# Side-chain changes in a nanobody against ACR

The target, ACR from Actinomycetota (possibly a single domain of it): MSESIDFGSVTHFTVGTLGEPGHRVFLLQAGSGSLILTVKVEKTQVLALIQGLAAAVEELPRPHELAGDQVLIGDLTPQWVVGSIEIEVDSITELIEVELEELVAEDEEPDSARFIITREQAAQFAITATRLVERGRPPCPLCGYPLDPEGHSCPRTNGHRAPSL

The starting nanobody: EVQLVESGGGLVQPGGSLRLSCAASGFFFFMRRMSWVRQAPGKGLEWVADINDVGGIKYYVDSVKGRFTISRDNAKKSLYLQMNSLRAEDTAVYYCARRPFGVRGSPNVSHRGQGTLVTVSS

The site combines a helical stretch of the target, from A48 to E59, with neighbouring strands. The strand from G83 to E88 offers backbone hydrogen-bonding groups and the hydrophobic I85 and I87, while E86, E88, E97, E99 and E101 make the surface acidic.

All structures and binding outcomes here are computed, not measured. Residues are numbered sequentially along each chain, without an antibody numbering scheme. Each round makes a change to the current lead, the best design so far, and is judged against it.

## Round 1: M31→R

M31→R, in the binder's CDR1, moves predicted binding downward. Methionine rests against target I85 and I87, and its backbone hydrogen-bonds to that of I87. With arginine, the binder cannot be placed reliably. A charged group is probably costly to bury among these hydrophobic side chains. The starting design remains the lead.

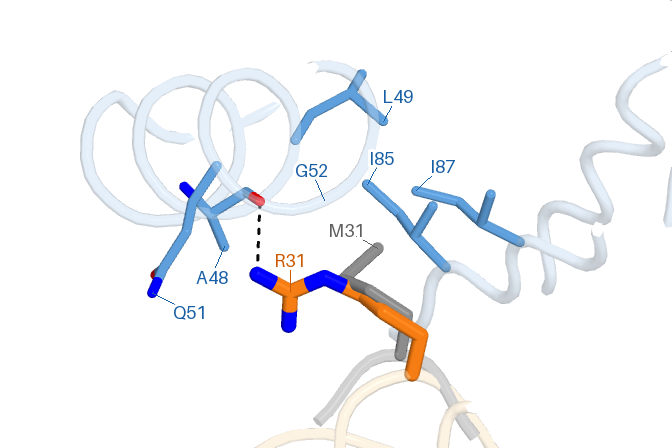
M31→R near target A48, I85 and I87, with the old side chain in gray, the new one in orange and target residues in blue. Throughout, dashed lines are the polar contacts of just the one model drawn; the description keeps to bonds found in a majority of the models.

## Round 2: F101→I

With F101→I in CDR3, the nanobody is predicted to bind better than the current lead. Phenylalanine lies across target E86, I87, E88, E97, V98, E99 and R114. Isoleucine keeps only E86, I87, E97 and E99, while binder I57 gains contact with target L103, and binder R104 settles against target E101. A smaller aliphatic side chain may let the surrounding loops sit more comfortably. The change is carried forward.

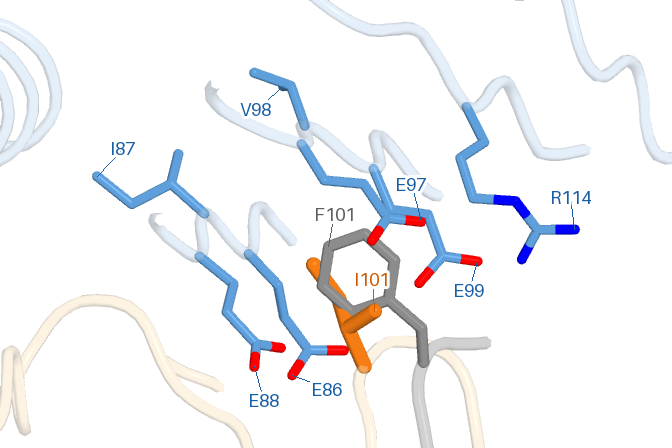
F101→I among target E86, I87, E97, E99 and R114.

## Round 3: R32→H

There is reason to expect that R32→H, in CDR1, makes binding much weaker. Arginine forms salt bridges with target E86 and E88; the histidine variant has no dependable modelled position. Histidine is shorter and mostly neutral, so it presumably cannot sustain that charge pairing. R32 stays.

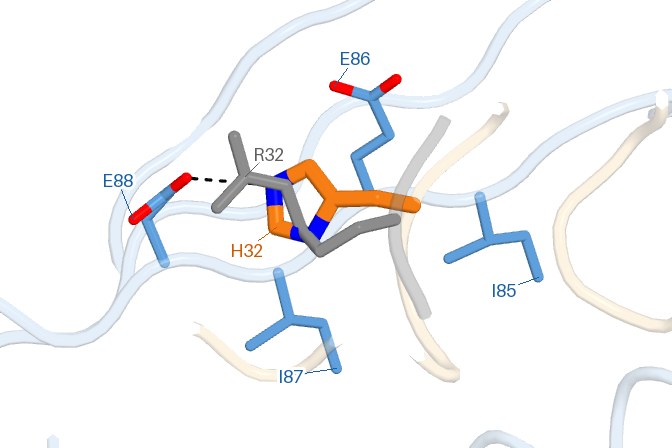
R32→H beside target E86 and E88.

## Round 4: D53→V

For D53→V, in CDR2, predicted binding falls sharply. Aspartate sits against target S84 and I85 and hydrogen-bonds to the I85 backbone. How the variant docks is uncertain, but valine's side chain cannot make that bond and may leave a backbone group covered without a partner. The lead keeps D53.

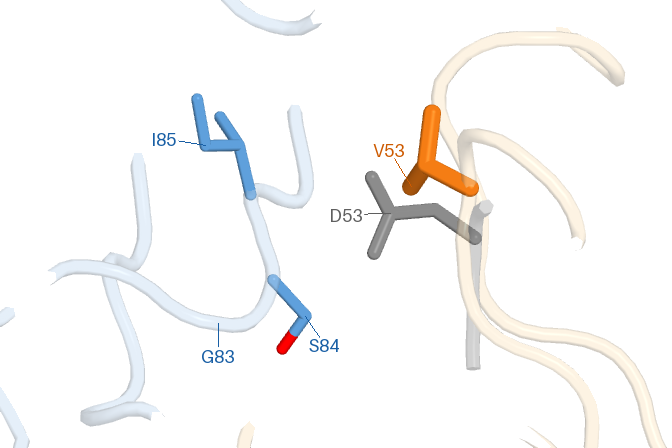
D53→V next to target G83, S84 and I85.

## Round 5: R33→A

R33→A, in CDR1, is expected to give a far poorer binder. R33 lies along target E86, hydrogen-bonding range aside, and forms salt bridges with E86 and E101. No clear complex emerges with alanine, which removes both the charge and the reach that probably serve these glutamates. The change is dropped.

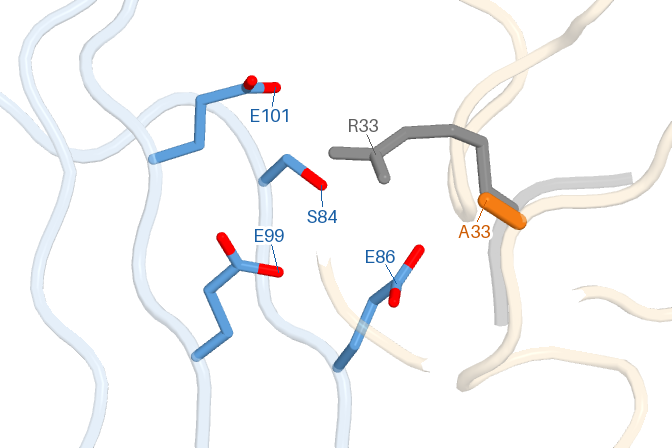
R33→A with target S84, E86, E99 and E101.

## Round 6: R33→S

We can expect R33→S to weaken binding greatly. The variant's placement is again unresolved. Serine can donate a hydrogen bond, but it is probably too short to span target E86 and E101 as arginine does. The lead is unchanged.

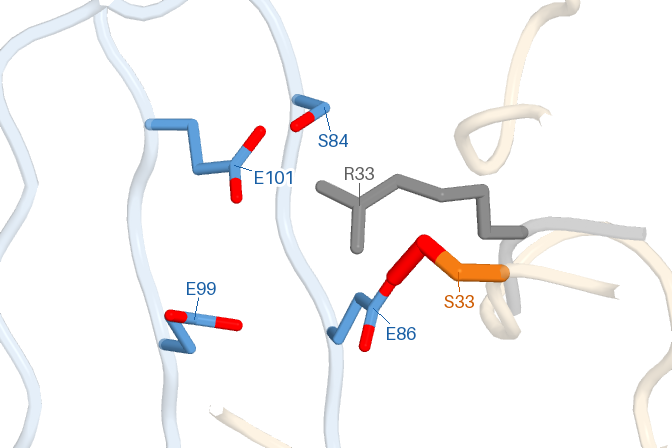
R33→S near target E86, E99 and E101.

## Round 7: R33→H

R33→H sends predicted binding steeply downward. Histidine is larger than serine, yet it too yields no trustworthy arrangement. Its rigid, mostly uncharged ring seems a poor substitute for a flexible chain reaching target E86 and E101. R33 is retained.

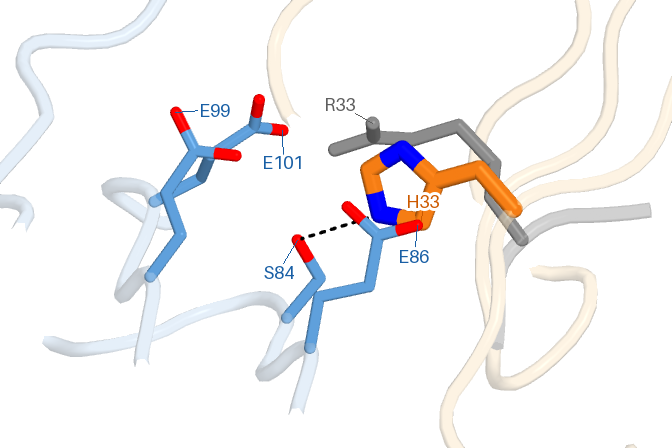
R33→H beside target E86, E99 and E101.

## Round 8: N52→Y

With N52→Y in CDR2, the nanobody is predicted to bind far less well. Asparagine hydrogen-bonds to target S84 and to the backbone of G83. The variant cannot be positioned with confidence, but a bulky ring would plausibly break these bonds and crowd the strand. N52 stays.

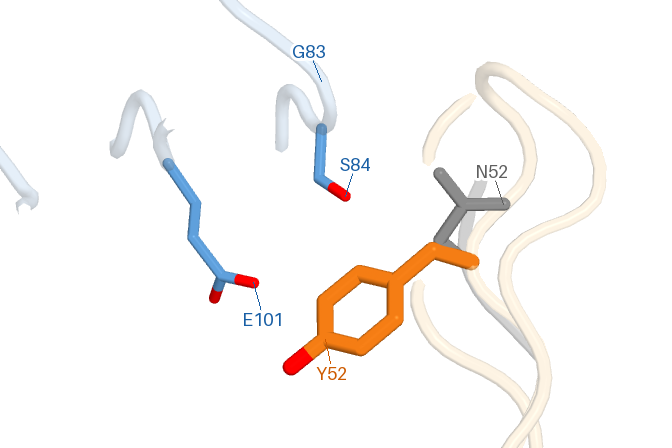
N52→Y, with the variant laid onto the earlier design's pose, near target G83, S84 and E101.

## Round 9: D53→F

The expectation for D53→F is much weaker binding. As with valine, no reliable complex is obtained. Small and large hydrophobic replacements both fare badly, which suggests that aspartate's hydrogen bond to the target I85 backbone matters more than filling space. The change is set aside.

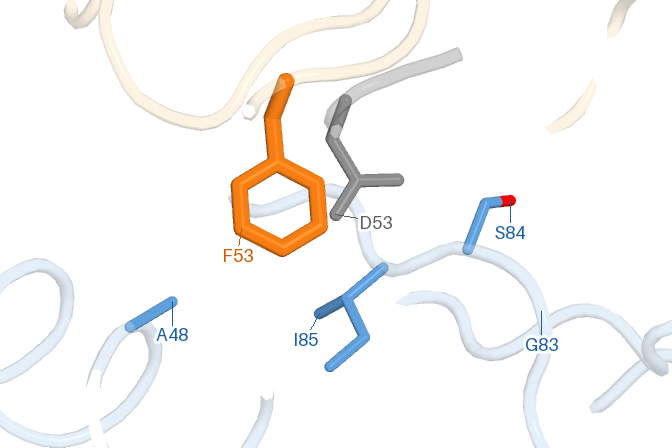
D53→F with target A48, G83, S84 and I85.

## Round 10: I101→L

I101→L leaves predicted binding about level. Leucine keeps contact with target E86 and E97, trades I87 and E99 for E88, and makes a backbone hydrogen bond to target R114. Binder G102 loses its backbone bond to target E86. The gains and losses appear to cancel, and the lead keeps isoleucine.

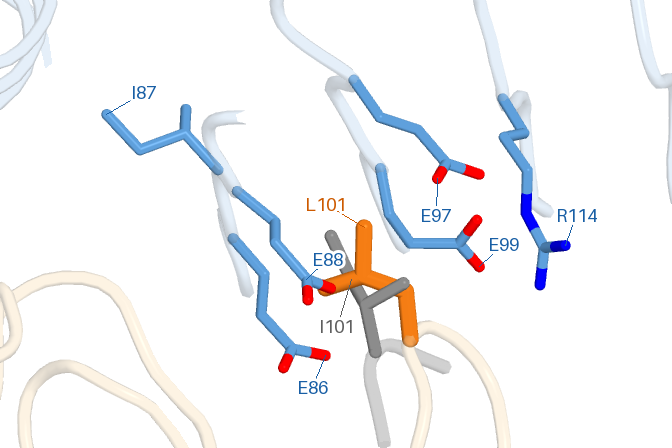
I101→L among target E86, E88, E97 and R114.

## Round 11: V54→N

V54→N, in CDR2, is predicted to give a far better binder than the current lead. Valine has no consistent contact with the target, and asparagine only grazes target Q45 and G83. Elsewhere, binder R33 now rests against target E101. A polar side chain may suit this rim of the interface, but the contacts do not explain so large an effect. N54 joins I101 in the lead.

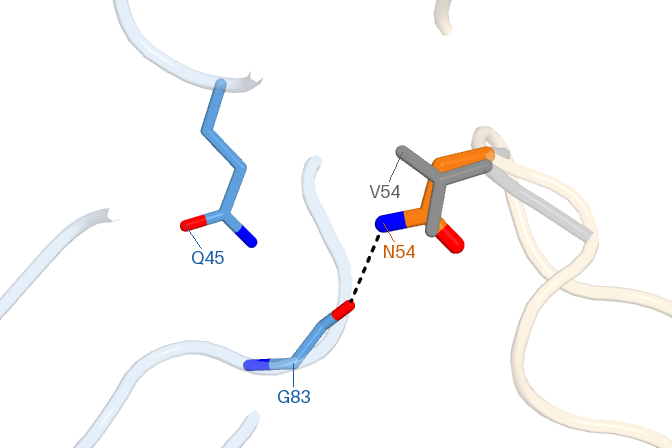
V54→N near target Q45 and G83.

## Round 12: F28→L

There is reason to expect that F28→L, in CDR1, strengthens binding. Phenylalanine touches target A55, A56, E59 and V89, whereas leucine meets only A56. Binder R33 also loses its close packing with target E101. The contacts alone do not account for the gain; perhaps the smaller side chain fits more easily beside the helix. L28 is carried forward.

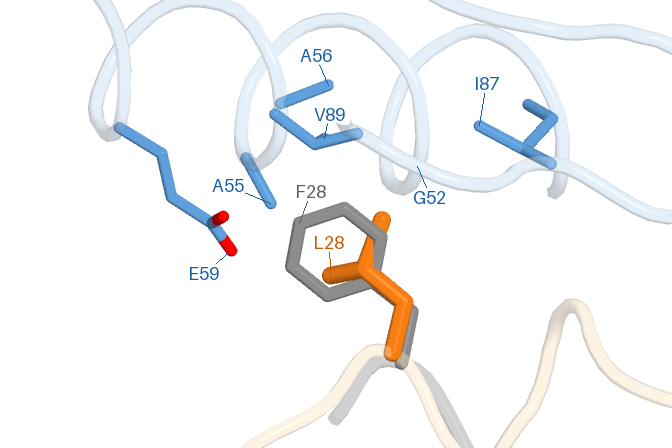
F28→L with target A55, A56, E59 and V89.

## Round 13: I101→F

Restoring phenylalanine with I101→F lowers predicted binding. The ring adds target E88, V98 and R114 to its contacts and gives up I87. The backbone hydrogen bond of binder G102 shifts from target E86 to E99, and binder K65 gains a salt bridge with target E106. As in round 2, the broader footprint brings no advantage, possibly because the ring displaces the loop. I101 stays.

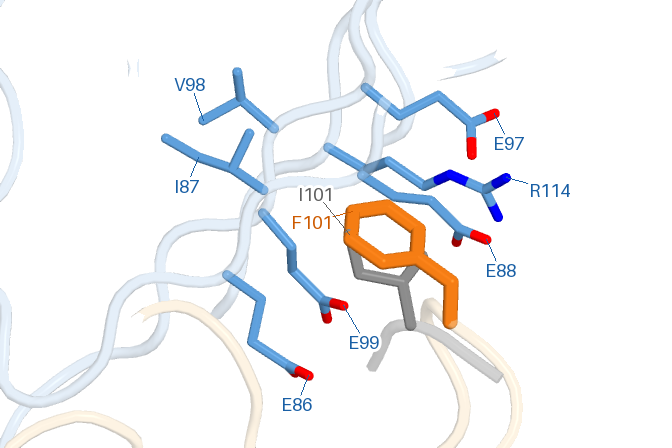
I101→F among target E86, I87, E88, V98, E99 and R114.

## Round 14: M31→L

M31→L is predicted to bind on par with the current lead. Both side chains nestle against target A48, I85 and I87, and the backbone bond to I87 persists. Binder L28 picks up target G52, and binder I101 picks up target E88, without evident benefit. Hydrophobic character at about this size seems to be what counts. The lead keeps M31.

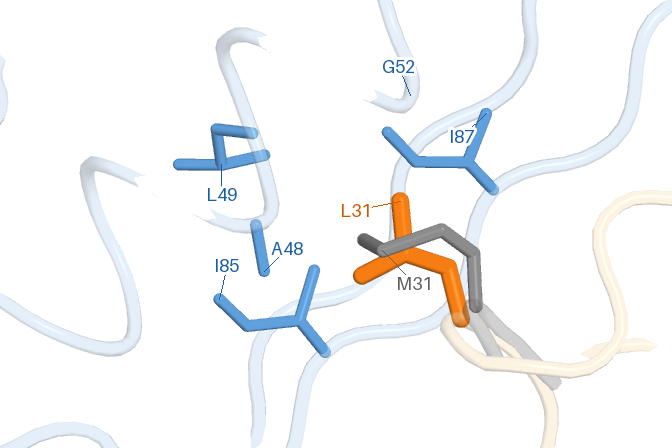
M31→L beside target A48, I85 and I87.

## Round 15: R33→Q

We can expect R33→Q to make binding weaker. Glutamine still lies against target E86, but neutral hydrogen bonds replace the salt bridges to E86 and E101. Binder I101 also loses contact with target E86, I87 and E97. New salt bridges, from binder K65 to target E106 and binder R99 to target E101, do not make up the difference.

The loss is milder than with alanine, serine or histidine, although those were tried on an earlier lead. A long polar side chain may recover part of arginine's role, with charge supplying the rest. R33 stays.

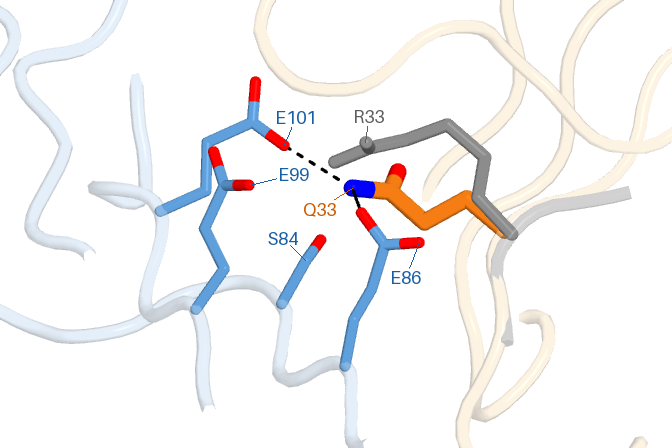
R33→Q with target S84, E86, E99 and E101.

## The resulting design

The best design carries F28→L, V54→N and F101→I. It is predicted to bind far better than the start, and its interface is modelled with confidence.

Its sequence: EVQLVESGGGLVQPGGSLRLSCAASGFLFFMRRMSWVRQAPGKGLEWVADINDNGGIKYYVDSVKGRFTISRDNAKKSLYLQMNSLRAEDTAVYYCARRPIGVRGSPNVSHRGQGTLVTVSS

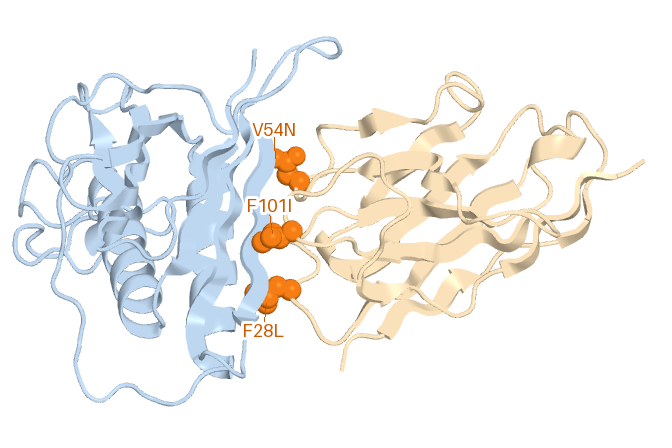
The whole final complex, with the target in pale blue, the binder in pale orange and side chains that differ from the start as orange spheres.

## What this target wants from a binder

The predictions favor long, positively charged side chains facing the acidic strands. Binder R32 pairs with target E86 and E88, and binder R33 with target E86 and E101. Every shorter, neutral replacement tried there lowers predicted binding. Binder R98 and R104 also form salt bridges, but their importance is untested.

Along the target strand from G83 to I87, the predictions favor compact hydrogen-bonding side chains at binder 52 and 53, namely asparagine and aspartate, and a hydrophobic methionine or leucine at 31. They argue against tyrosine at 52, hydrophobic residues at 53 and arginine at 31.

At binder 28 and 101, aliphatic side chains are favored over phenylalanine despite its wider reach: leucine at 28, and isoleucine or leucine at 101. At binder 54, on the rim, asparagine is strongly favored over valine, for reasons the modelled contacts leave open.